Client: The target is a gammaproteobacterial cyanate lyase protein, or possibly one domain of it: MRYWEDFEVGEVERYGAYAVTEAEIIEFAEAYDPLPFHTDPEAAKDSPYGALTAPGLLTCAIFMRLLVDHLLLDAASLGSPGVDAVRWLKPVYAGDTLSLRQEALGKRVLESRPEMGLVKNRFEVLNQHDEVVCDIASNGLFARRDAARGSA

The starting design is this 66-residue minibinder: SKLSRVEQELLAFTEYFFGMGLDDDDDGFFDDEEYFFDDDVDIEEARFRNRAFRSLLRALLKKAAQ

The predicted pose of the binder on its target:
Amino acid sequence: MRYWEDFEVGEVERYGAYAVTEAEIIEFAEAYDPLPFHTDPEAAKDSPYGALTAPGLLTCAIFMRLLVDHLLLDAASLGSPGVDAVRWLKPVYAGDTLSLRQEALGKRVLESRPEMGLVKNRFEVLNQHDEVVCDIASNGLFARRDAARGSA
Amino acid sequence: SKLSRVEQELLAFTEYFFGMGLDDDDDGFFDDEEYFFDDDVDIEEARFRNRAFRSLLRALLKKAAQ
């Protein structure tokens, strides 16, 4: 179990491998972002990107799966106050394999809630060419190990 | 009305990042300065983004309950 104390400022981790499929792009896009270059592979050939691309929200969903599977399931997570920034930097194509790179940029105990601490994270979603396709800045809340056990 | 697998992942994303304080009469932005590392946040952009994502979260929760 990772507690707030187990995050090291400056530590960079890379994890995961998510294969993006054409079927999931089309299924998601038909419900949430039904532009032709997300739903129709033939129409997408005429787009500026030349092939079917994932909607930006699908990339966020994939990011969440990577984050849960490789961090949050074994962390004393108390949630997040939100996303400070999100940028979609490159297209995501059917057949891409996505991974997550995470850097802890800062950490602080909450004065009002000293049983928990805050970690500032930069997340980068990388494709199989090590290109950053999406960049997410957010803070995570984690229980402190000593406070969780009742020690000071 | 069950959520698809991808919709479940989108719900998890919106719930994790935008679910804090969801039942408040707030505009959906968690603006307590203690939860930020100073000067990194454009507050007006964050407010707009949080409102949009919280609306999506509420829609996904409603669909899940059907």

How does it sit?

Consultant: All structures and binding effects here are computed, not measured. The binder's first helix runs from target Y18, E24 and F28 across C60, F63 and M64 to V83. A loop then reaches the target's strands around R108 and K120, and a second helix touches L57, V83 and D84.

Client: Is the first trial, binder F13E, predicted to strengthen or weaken binding?

Consultant: To weaken it greatly, with no reliable pose. F13, in the first helix, rests against target C60, F63 and M64. Glutamate probably suits this greasy patch badly, since it replaces a large ring with a charge that prefers water.

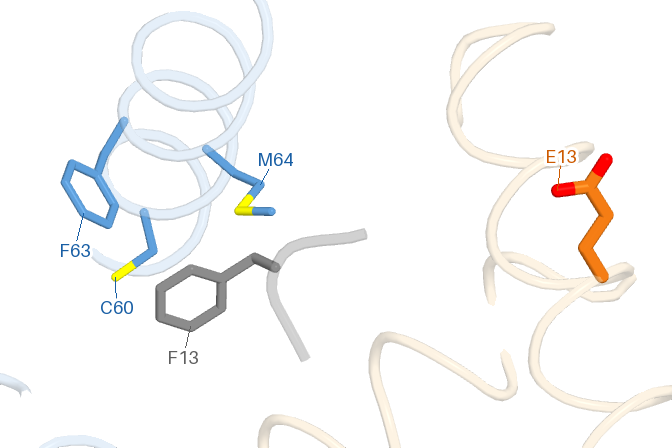
F13E laid onto the earlier pose, with the old side chain gray, the new one orange, and target C60, F63 and M64 blue. In every panel, a dashed line is a polar contact in that particular model; a bond that most other predictions lack is treated as absent in the text.

Client: Is F17L a gain-of-affinity change?

Consultant: No, predicted affinity falls sharply and the placement becomes uncertain. One helical turn along, F17 contacts target F63, L67, S80, V83 and S138, with a backbone hydrogen bond to G82. Leucine is also hydrophobic, so the ring's size and shape seem to matter.

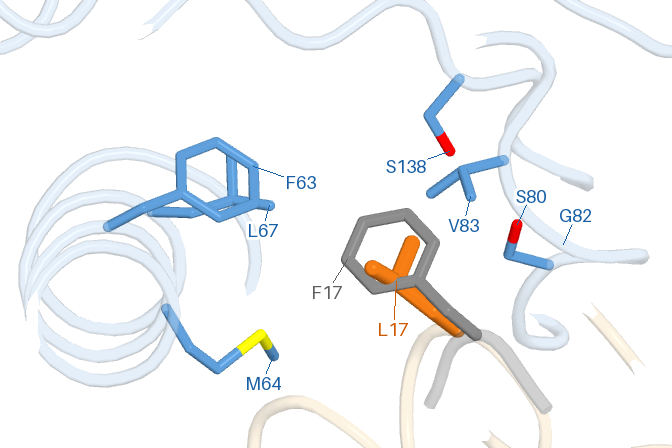
F17L with target F63, L67, S80 and V83.

Client: Is F18Y a better binder than the incumbent, the best design so far?

Consultant: No, it is predicted to be poorer. F18, in the first helix, touches target V83. Tyrosine keeps that contact, and both it and binder F17 now lie against G82. Those contacts don't explain the decline, though the hydroxyl gains no hydrogen bond to the target.

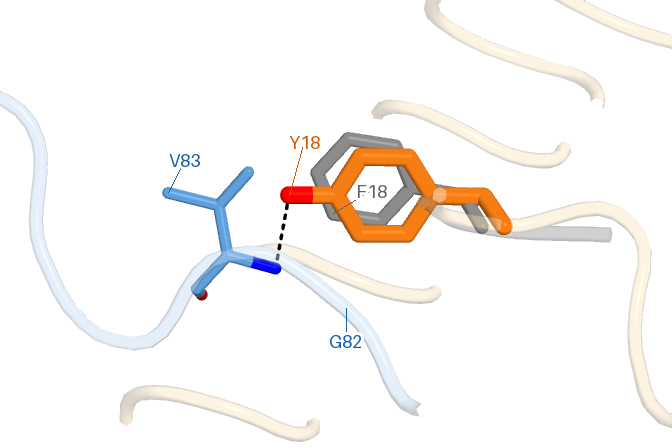
F18Y with target G82 and V83.

Client: Do L10H and F13Q together strengthen or weaken binding?

Consultant: They are predicted to weaken it greatly, leaving the pose unresolved. Binder L10 sits against target F28, and F13 covers the patch around F63. Both replacements make the helix's hydrophobic face more polar, a plausible cause, but their effects can't be separated.

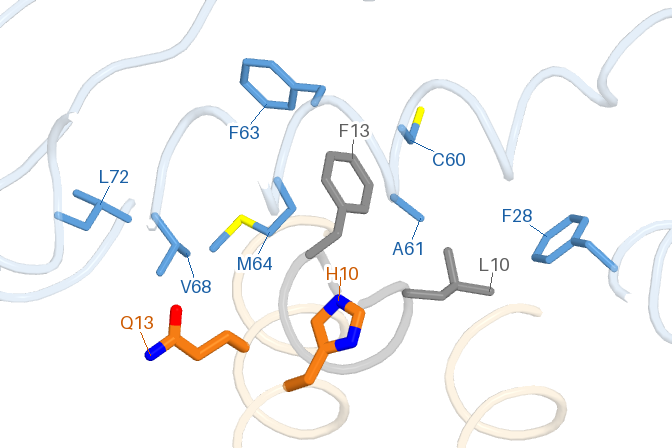
L10H and F13Q laid onto the earlier pose, with target F28, C60, F63 and M64.

Client: Does F13A with E34M gain affinity?

Consultant: No, the computed loss is large, with no dependable pose. Alanine removes the ring from target F63's patch. In the binder's loop, E34 hydrogen-bonds to target R108, E111 and S112, and methionine could not replace its side-chain bonds. Either change could matter, though each F13 replacement has fared badly.

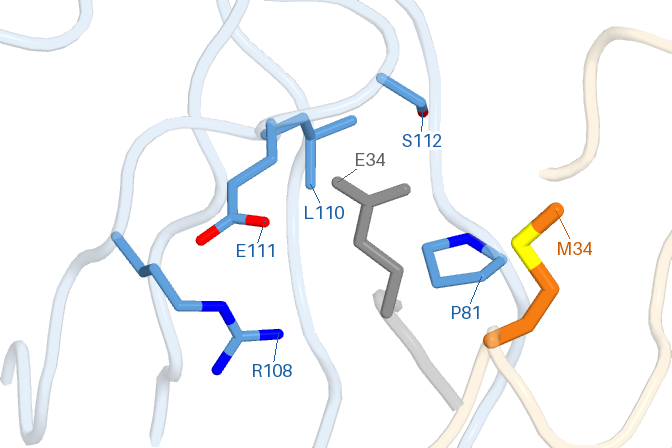
E34M laid onto the earlier pose, with target R108, L110, E111 and S112.

Client: Is R5V with L60H better than the incumbent?

Consultant: No, it is predicted to be far poorer and can't be placed with confidence. R5, early in the first helix, hydrogen-bonds to target Y18 and forms a salt bridge with E24, despite the like charge of R65 nearby. Valine can do neither. L60, in the second helix, only grazes target Y32. Neither change is isolated here.

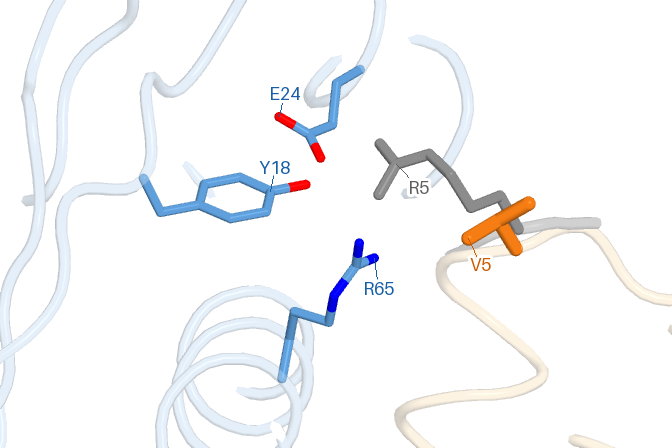
R5V with target Y18, E24 and R65.

Client: Do Y35V and R49D strengthen or weaken binding?

Consultant: The prediction is much weaker binding and an uncertain pose. Loop residue Y35 lies against target P81, L110 and L141, a span valine may be too small to cover. R49, in the second helix, hydrogen-bonds to the backbone of target V83 and D84; aspartate would bring negative charge near D84. Either could be responsible.

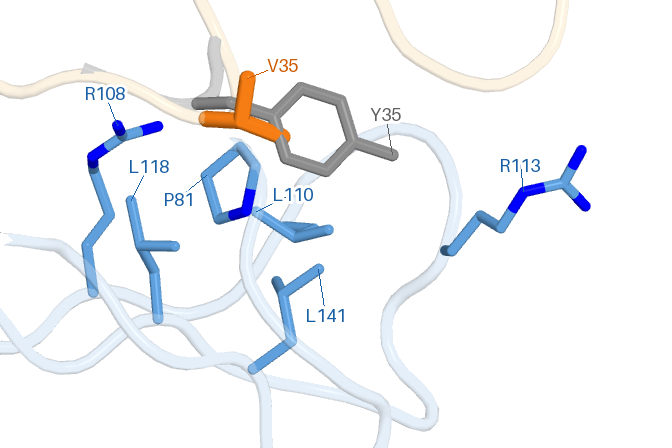
Y35V with target P81, L110 and L141.

Client: Is L60K a gain-of-affinity change?

Consultant: No, modelled affinity drops steeply, and no trustworthy pose emerges. Binder L60's faint contact with target Y32 doesn't explain that. Leucine may help the binder's helices pack together, which would also fit the L60H result.

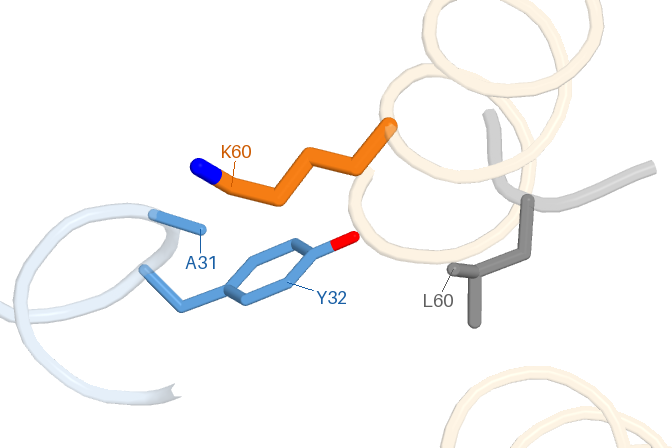
L60K laid onto the earlier pose, with target A31 and Y32.

Client: Is E9V a better binder than the incumbent?

Consultant: No, it is expected to be far poorer, with its placement in doubt. E9, in the first helix, touches target A61 and forms a salt bridge with R65. Valine loses the charge and is less suited to helices, and both may contribute.

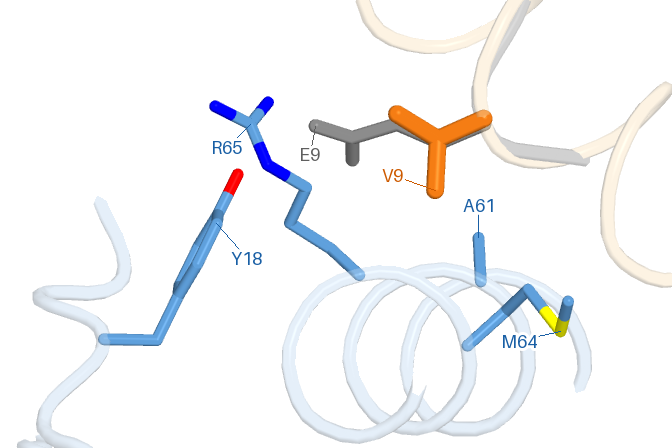
E9V with target A61 and R65.

Client: Does V6L strengthen or weaken binding?

Consultant: It is predicted to strengthen it greatly and becomes the incumbent. V6, in the first helix, touches only target F28. Leucine also reaches E24 and L58, while binder L10 gains contacts with Y32 and L57. The longer side chain probably fills this corner better and helps seat the helix.

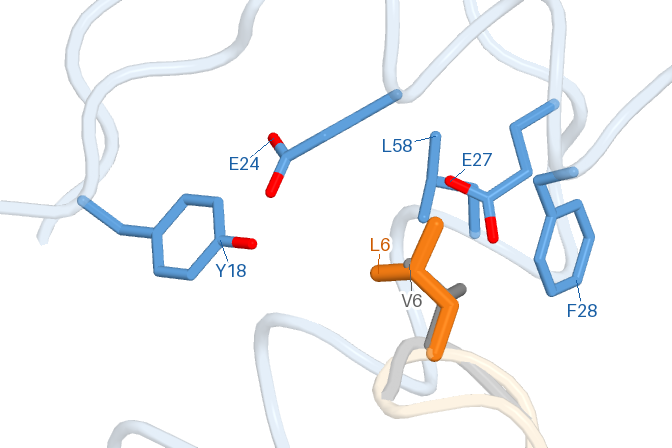
V6L with target E24, F28 and L58.

Client: Does L6V with F17Y gain affinity?

Consultant: No, predicted affinity falls, so L6 and F17 stay. Valine keeps target F28 and L58 but loses E24, and binder L10 loses Y32. Y17 gains a hydrogen bond to target S138 but gives up L67 and the backbone bond to G82. Undoing V6L could explain the decline, so tyrosine's own effect is unclear.

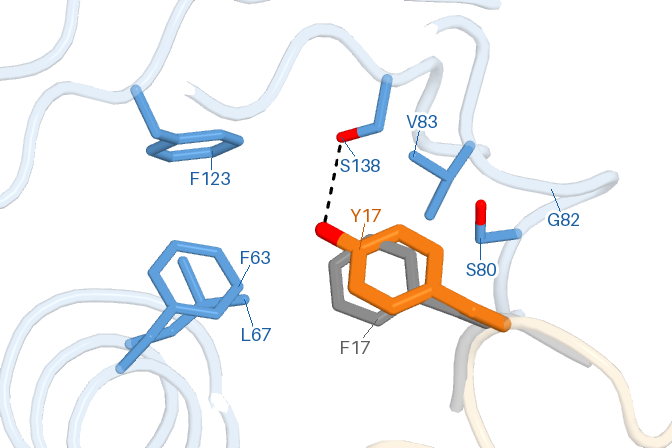
F17Y with target F63, L67, G82 and S138.

Client: Is M20T better than the incumbent?

Consultant: No, it is predicted to be far poorer. M20, in the loop just past the first helix, lies against target S80, P81 and L141. Threonine only brushes S80, probably because it is too short. Binder F17 gains contact with G82, but A12 loses target M64 and F53 loses L57, suggesting a wider shift.

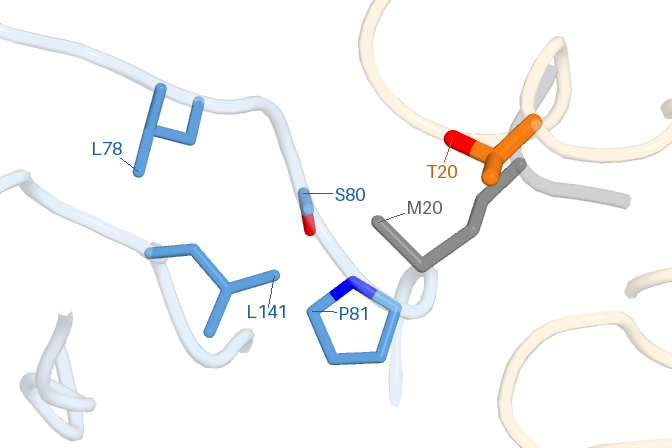
M20T with target S80, P81 and L141.

Client: Does F37L strengthen or weaken binding?

Consultant: Neither; predicted binding stays about the same, and F37 remains. Leucine in this loop position keeps target G106, K107, R108, L118 and K120, but loses V119 and N139. Binder E33 gains a backbone hydrogen bond to R108, while F17 and Y35 lose theirs to G82 and N139. A ring seems dispensable here.

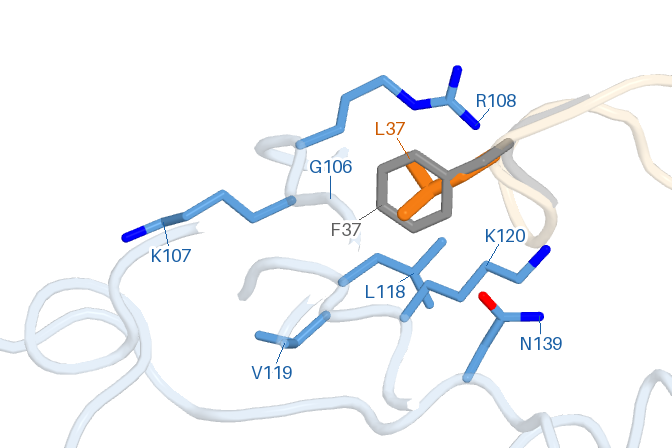
F37L with target G106, R108, L118 and K120.

Client: Is E7R a gain-of-affinity change?

Consultant: No, the predicted loss is large and the pose unreliable. E7, in the first helix, rests on target Y32 and hydrogen-bonds to it. Arginine is longer and oppositely charged, so it probably can't reproduce that pairing.

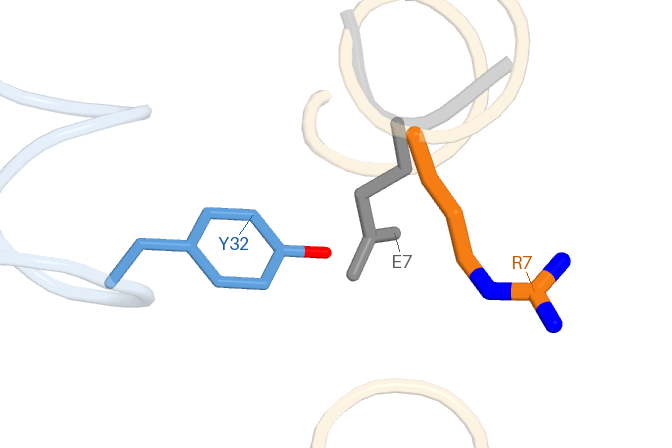
E7R with target Y32.

Client: Is E7Q with F36L better than the incumbent?

Consultant: No, it is modelled as far poorer, without a settled pose. Glutamine keeps E7's size but not its charge, which may weaken the bond to target Y32. Loop residue F36 bonds to target R108 through its backbone, which leucine could also do, though the ring may support the loop. The cause could lie at either position.

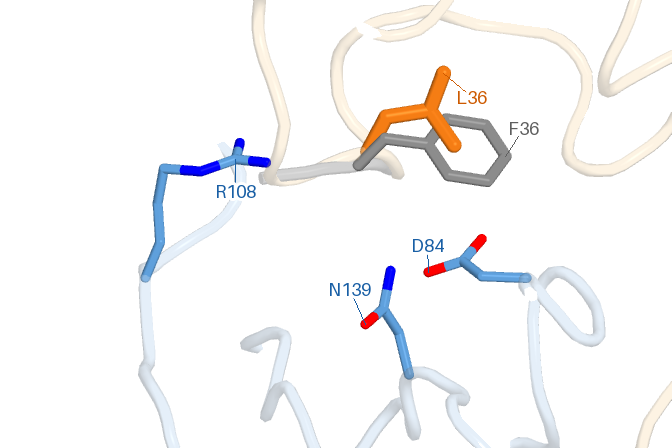
F36L with target D84, R108 and N139.

Client: Do E9D and F37I strengthen or weaken binding?

Consultant: They are predicted to strengthen it, and both enter the incumbent. D9 keeps the contact with target A61 and the salt bridge to R65. I37 keeps target G106, K107, L118 and K120 and adds a backbone hydrogen bond to K120, while losing R108, V119 and N139. Binder F17 and Y35 lose their backbone bonds to G82 and N139. The new bond may help, but neither change alone can be credited.

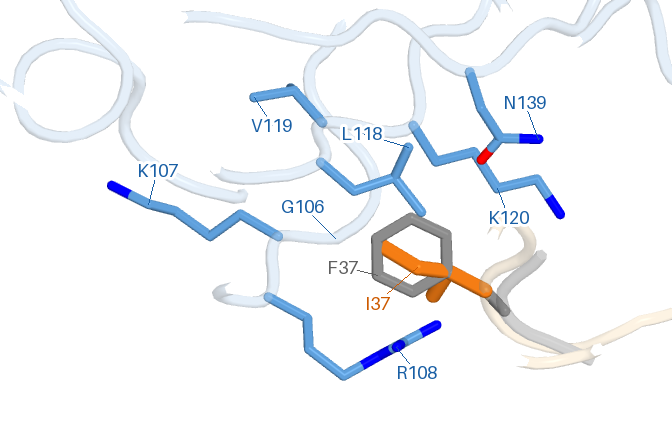
F37I with target G106, K107, L118 and K120.

Client: Which design is best overall?

Consultant: The one carrying V6L, E9D and F37I, predicted to bind far better than the start and with a confidently modelled interface: SKLSRLEQDLLAFTEYFFGMGLDDDDDGFFDDEEYFIDDDVDIEEARFRNRAFRSLLRALLKKAAQ

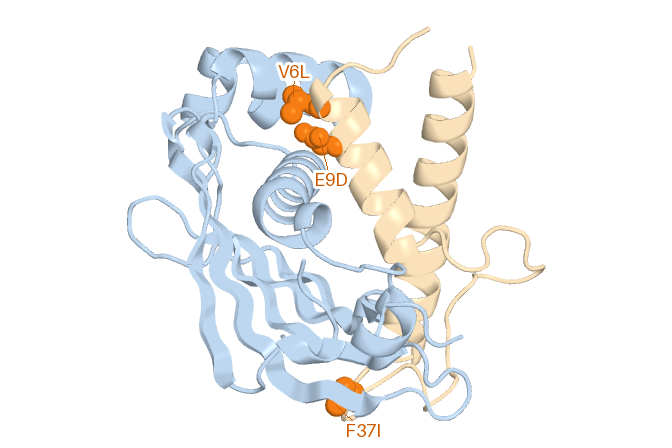
The final complex, with the target pale blue, the binder pale orange and the changed side chains as orange spheres.

Client: What does this target want from a binder?

Consultant: The predictions favor a hydrophobic helix face, with leucine at binder position 6 against target F28 and L58, and phenylalanines at 13 and 17 around F63. Beside it, they favor an acid at 9 for target R65 and glutamate at 7 for Y32. F18, M20 and L60 are best retained, while 37 accepts ringed or branched hydrophobic side chains. The case for keeping R5, L10, E34, Y35, F36 and R49 is less certain, resting on paired changes. The predictions argue against charging the patch at 13, shrinking 17 or 20, removing the acid at 9, or placing positive charge at 7 or 60.